The target is a four helix bundle protein from Gemmatimonadota, possibly one domain of a larger chain. Its site is a helical face with exposed aromatic side chains in the middle and charged ones around the rim.

Target sequence: MSAFERLDAWKVCHELVLALHRFIKSLPDSQQDDALICDVMRAAILATAKIARGSGTHHRRMFQRCVDLAAGQLGELGYHLMMAREFGVLPPEKWKEFDALRGRAVFYTFKLYISLGVSPDAGTSPDTEGEGVRDP

The starting design is a 63-residue minibinder: SDEDEEYLNELQEFLKDAQSYIDEYGSSDDDDDEDYLRTMRAFMAQLEEIAERLEEELEEEEQ

The binder's first helix lies along target F107, F110 and I114, while its second covers V106, F110 and Y113. Below, residues numbered 61 or higher belong to the target, and lower ones to the binder. The structures and binding effects, however believable, are all computed rather than measured.

The first mutant combines E to R at position 24, Y to R at position 36 and F to M at position 43. E24 has no lasting partner, Y36 rests on target Q64 and Y113, and F43 meets A71, T109, F110 and Y113. As a result, predicted affinity rises, making this the running best. R24 pairs with D121, R36 hydrogen-bonds to Q64, and M43 trades T109 for V106. Any of the three could be responsible.

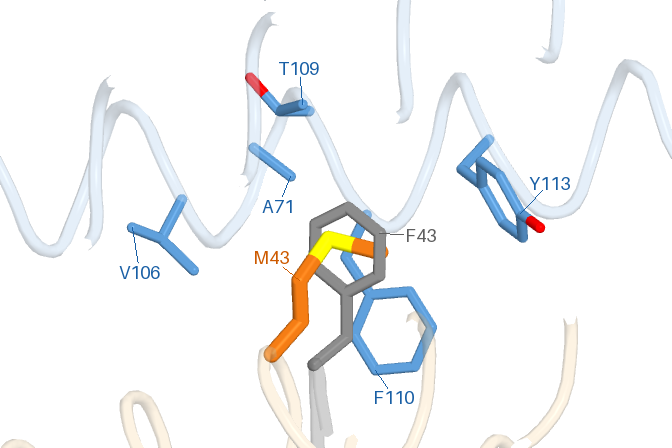
F to M at position 43 near target A71, V106 and Y113, with the old side chain gray, the new orange and target residues blue. Throughout, dashed lines are the polar contacts of just the one model drawn; the description keeps to bonds found in a majority of the models.

Next come L to Q at position 11, D to E at position 35 and E to K at position 48. Only L11 steadily touches the target, at F107. This variant is predicted to engage far less strongly than the running best. No reliable bound arrangement emerges, perhaps because polar glutamine disrupts a greasy contact.

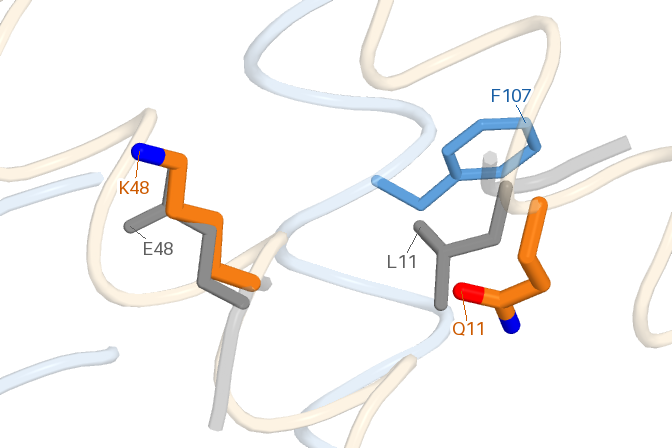
L to Q at position 11 and E to K at position 48, overlaid on the earlier pose with target F107.

Y to F at position 7 alters a ring lying against target R104 and F107, while E to S at position 49 falls outside the interface. The modelled grip is tighter, and both substitutions stay. F7 keeps the same neighbours, suggesting the hydroxyl is unnecessary, and binder D4 gains a salt bridge to R104.

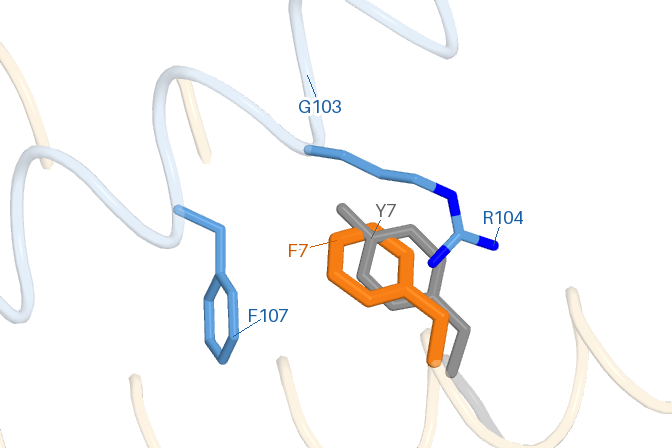
Y to F at position 7, beside target R104 and F107.

E to T at position 57 changes a residue that grazes target K96. Introduced into the running best, it produces no net change in predicted binding and is dropped. Threonine also just brushes K96, so this position seems peripheral.

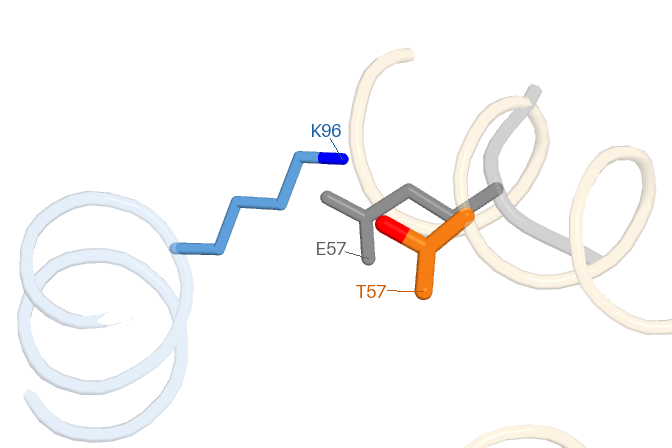
E to T at position 57, beside target K96.

Another mutant carries E to F at position 10, L to Y at position 47 and R to N at position 53. E10 and R53 form salt bridges with target K111 and D99, and L47 sits against V106, F107 and F110. Per the model, recognition probably suffers badly, and no convincing complex forms. Lost charge pairs or crowding by tyrosine could explain it.

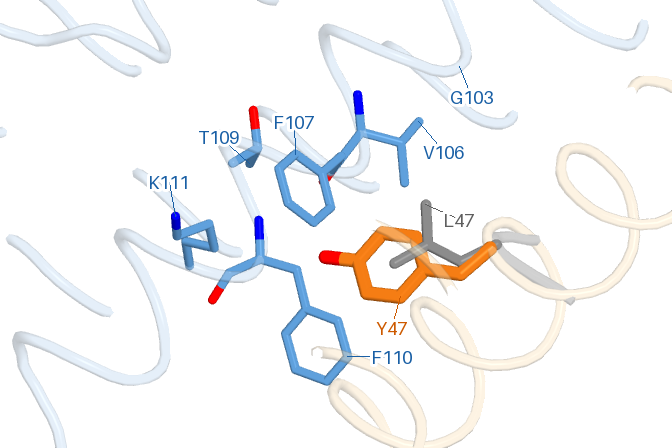
L to Y at position 47, overlaid on the earlier pose with target V106, F107 and F110.

E to D at position 10, R to K at position 24 and M to S at position 40 shorten the partners of target K111, D121 and the F110/Y113 pair, respectively. This variant is a weaker predicted binder. Both salt bridges vanish and S40 reaches only F110, so insufficient reach is a plausible cause.

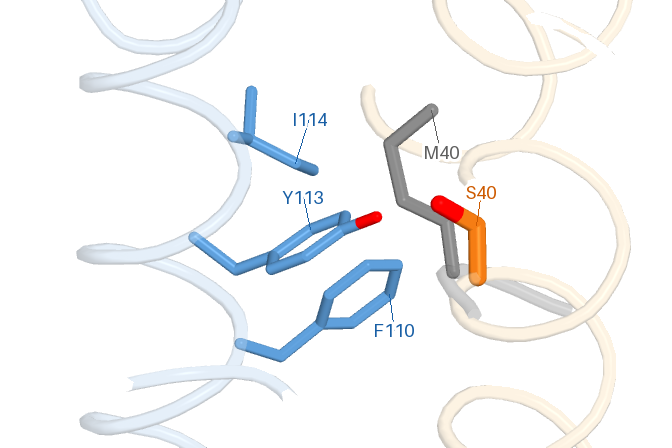
M to S at position 40, near target F110 and Y113.

F to M at position 14 replaces a ring touching target F107, F110, K111 and I114, and R to V at position 24 replaces D121's partner. Predicted affinity is neither gained nor lost, so neither is kept. M14 retains all but I114, while V24 makes no stable contact, suggesting the D121 bridge is dispensable.

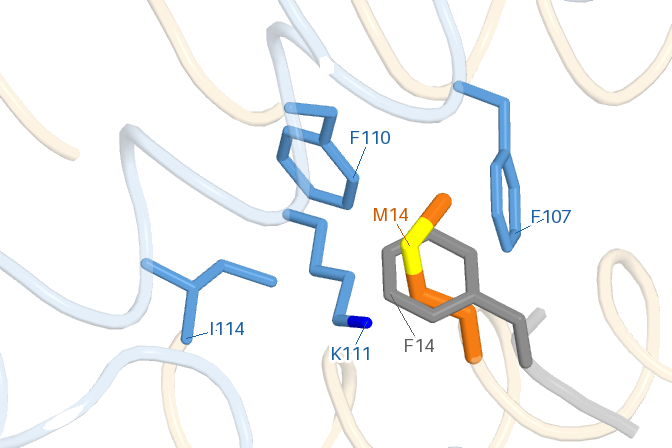
F to M at position 14, among target F107, F110, K111 and I114.

F to Y at position 14 adds a hydroxyl to that same ring. The computed grip is no tighter or looser, and the running best stands. Y14 swaps I114 for target P126 and D127, while binder Y21 loses its contacts with the target's loop, so gains and losses may cancel.

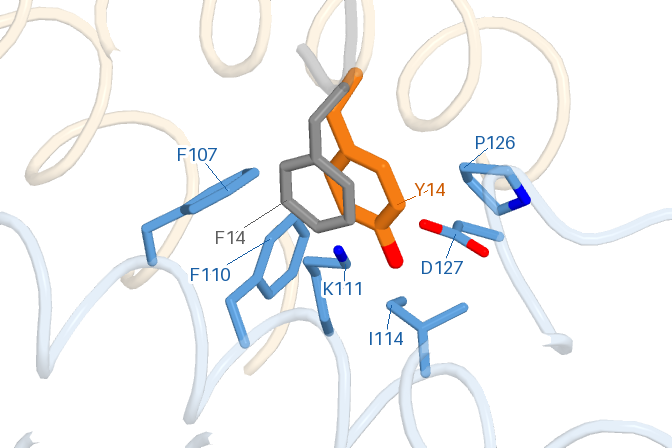
F to Y at position 14, with target F107, F110, P126 and D127.

F to L at position 7 removes the ring on target R104 and F107, and Q to N at position 46 shortens a hydrogen-bond partner of R102. Together they produce a large loss in predicted binding. L7 only skims R104 and N46 only skims R102, so both may be too small for their jobs.

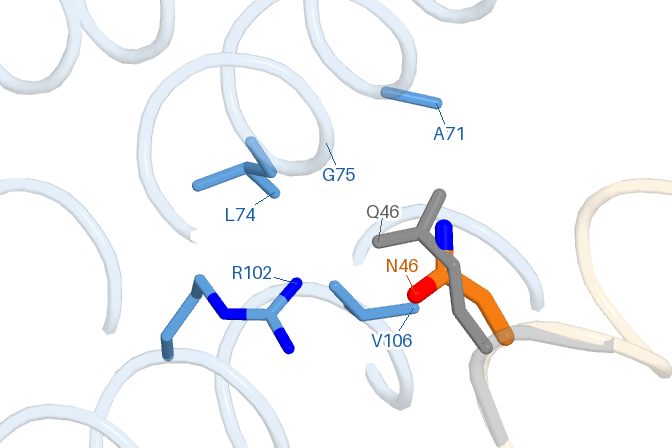
Q to N at position 46, near target A71, G75 and R102.

Now take E to D at position 10, L to A at position 47 and E to K at position 57. E10 pairs with target K111, L47 covers V106, F107 and F110, and E57 grazes K96. The model suggests severely impaired recognition and cannot place the binder with confidence. Trimming a charge pair and a hydrophobic contact together may be too much.

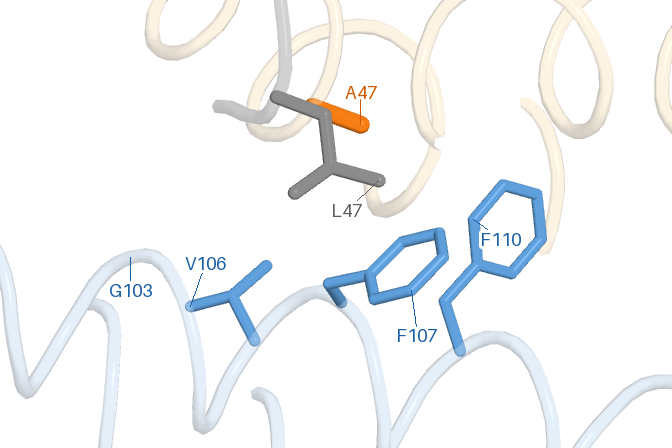
L to A at position 47, overlaid on the earlier pose with target V106, F107 and F110.

E to L at position 10 and D to T at position 32 remove acids paired with target K111 and R65. The result is expected to be a weaker binder. L10 hardly reaches F107 and T32 finds no partner, consistent with these basic rim residues preferring acidic neighbours.

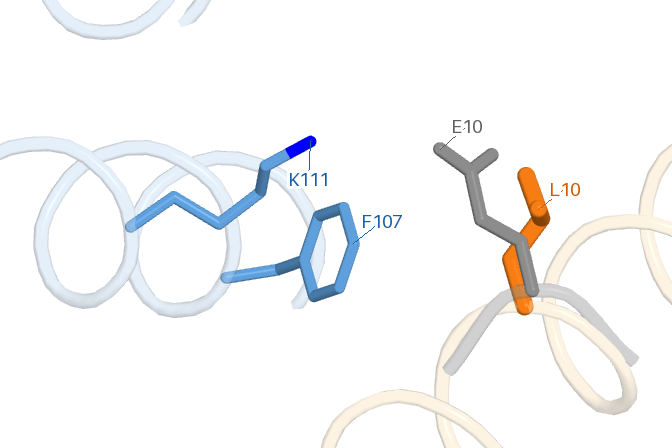
E to L at position 10, beside target F107 and K111.

F to L at position 14 revisits the ring among target F107, F110, K111 and I114. Predicted affinity is gained, and leucine is carried forward. It gives up I114, while binder Y21, M43 and I50 pick up V118, T109 and V106, respectively. A compact hydrophobic residue may let the helices settle better.

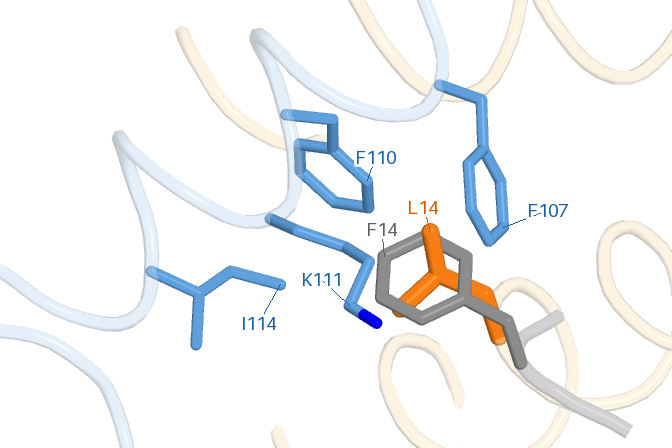
F to L at position 14, among target F107, F110, K111 and I114.

On the second helix come T to A at position 39, M to I at position 40 and R to K at position 53. T39 touches target D68 and Y113, M40 touches F110, Y113 and V118, and R53 meets W95 and D99. The modelled grip tightens, giving a new running best. A39 keeps its neighbours, I40 exchanges V118 for I114, and K53 leaves W95 but still pairs with D99. Snugger packing may help, though no substitution can be credited alone.

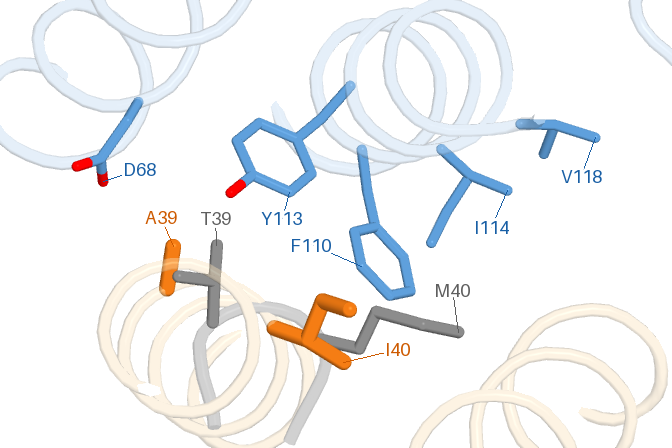
M to I at position 40 and T to A at position 39, with target D68, F110, Y113 and I114.

L to T at position 47 changes the contact with target V106, F107 and F110, alongside E to K at position 55, off the interface. They produce no net change in computed binding and are not kept. T47 scarcely touches V106 and F110, and the contacts do not explain why this is tolerated.

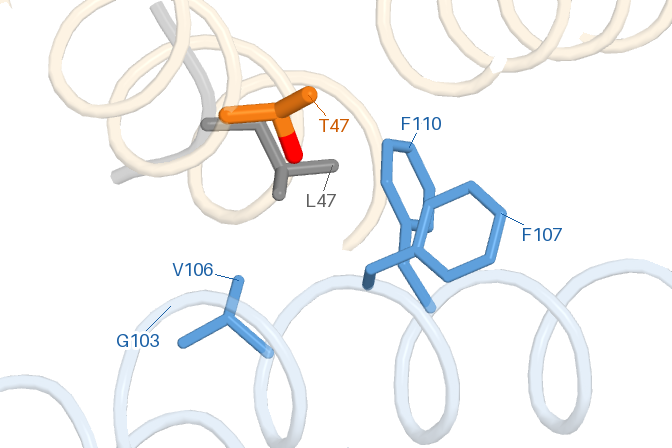
L to T at position 47, near target V106, F107 and F110.

R to Q at position 36, L to I at position 47 and I to E at position 50 come together. R36 meets target R61 and Q64, L47 the central hydrophobic patch, and I50 G103 and V106. Per the model, recognition is probably impaired. Q36 still bonds to Q64 and I47 keeps leucine's partners. E50 pairs with R102 but loses V106 and sits near acidic D99, a possible source of the penalty.

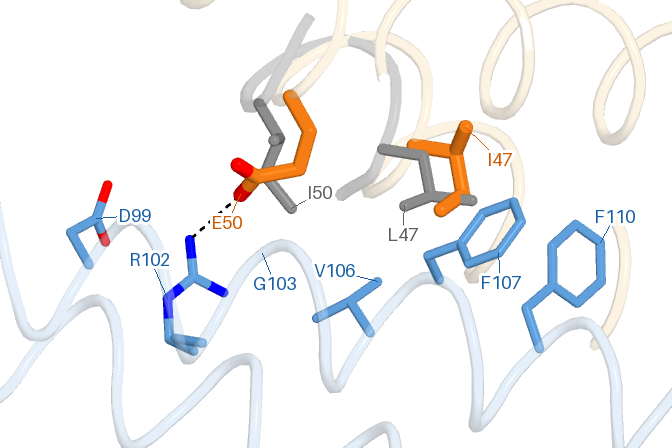
L to I at position 47 and I to E at position 50, with target D99, R102 and V106.

The next mutant has L to V at position 14, Y to F at position 21 and Q to F at position 46. L14 touches target F107, F110 and K111, and Y21 touches I114 and V118. Q46 hydrogen-bonds to R102 and the backbone of A71 and G75. This is a far weaker predicted binder. V14 and F21 keep their partners, but F46 merely leans on G75 and V106, making the lost hydrogen bonds the likeliest cause.

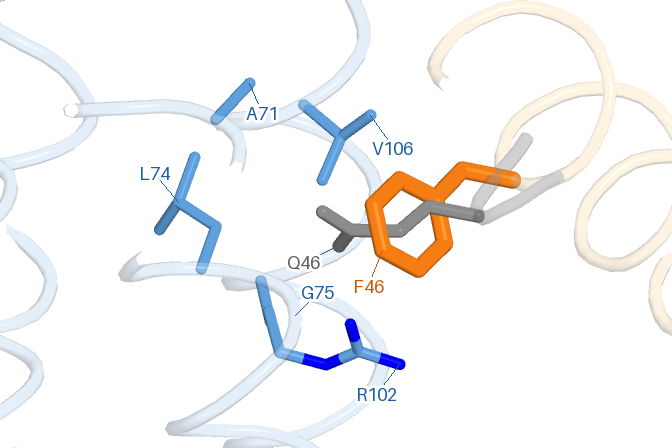
Q to F at position 46, near target A71, G75, R102 and V106.

F to E at position 7, A to K at position 39 and I to W at position 40 affect both helices. F7 lies on target R104 and F107, A39 on D68 and Y113, and I40 on F110, Y113 and I114. Predicted affinity falls sharply, leaving no trustworthy complex. Losing the ring and forcing bulk against Y113 could both contribute.

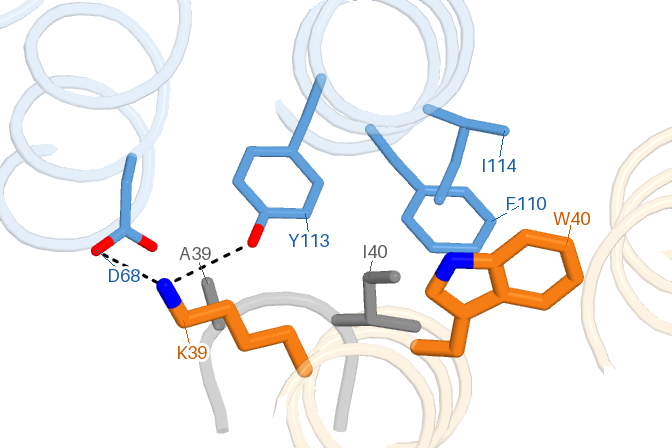
I to W at position 40 and A to K at position 39, overlaid on the earlier pose with target D68, F110 and Y113.

D to E at position 32, M to S at position 43 and Q to V at position 46 span much of the second helix. D32 pairs with target R61 and R65, M43 covers A71, F110 and Y113, and Q46 bonds to A71, G75 and R102. The computed grip is much looser. E32 disengages, S43 retains only F110, and V46 just grazes V106, so the damage is probably shared.

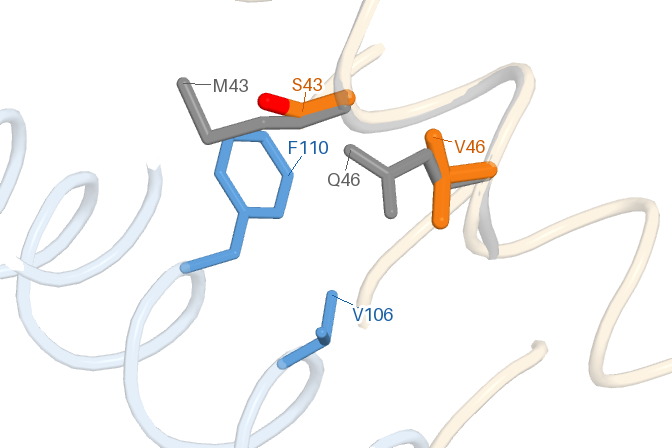
M to S at position 43 and Q to V at position 46 near target V106 and F110, with the old binder overlaid on the new pose.

The overall best is the mutant that introduced A39, I40 and K53, which also inherits F7, L14, R24, R36, M43 and S49. It is predicted to bind far better than the start, through a confidently modelled interface.

Final sequence: SDEDEEFLNELQELLKDAQSYIDRYGSSDDDDDEDRLRAIRAMMAQLESIAEKLEEELEEEEQ

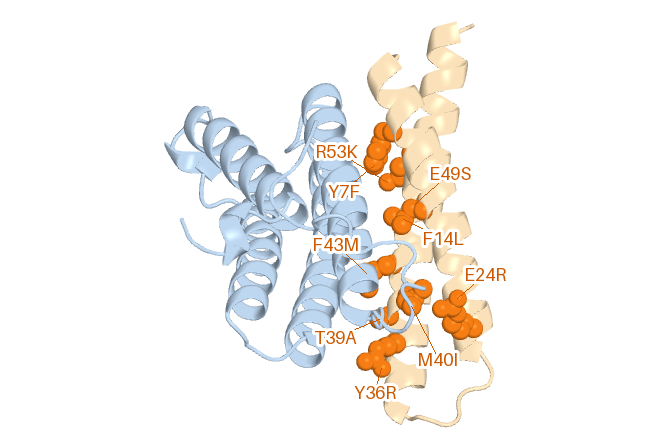
The final complex, with the target pale blue, the binder pale orange and side chains that differ from the start as orange spheres.

The predictions favor a hydrophobic surface over target V106, F107, F110, Y113 and I114. On the binder, that means phenylalanine at 7, leucine at 14, medium-sized nonpolar side chains at 11, 40, 43 and 50, and a small residue at 39. Leucine suits 47, though threonine is tolerated. Around this core, they favor glutamine at 46 for hydrogen bonds, acids at 10 and 32 near the target's basic rim, and a positive charge at 53 facing D99.

Most substitutions came in groups, so the cautions are inferences. Predicted binding is poorer in mutants that replace Q46, E10 or D32, remove the ring at 7, put polar residues at 11, 40, 43 or 50, or crowd 39, 40 or 47 with large side chains.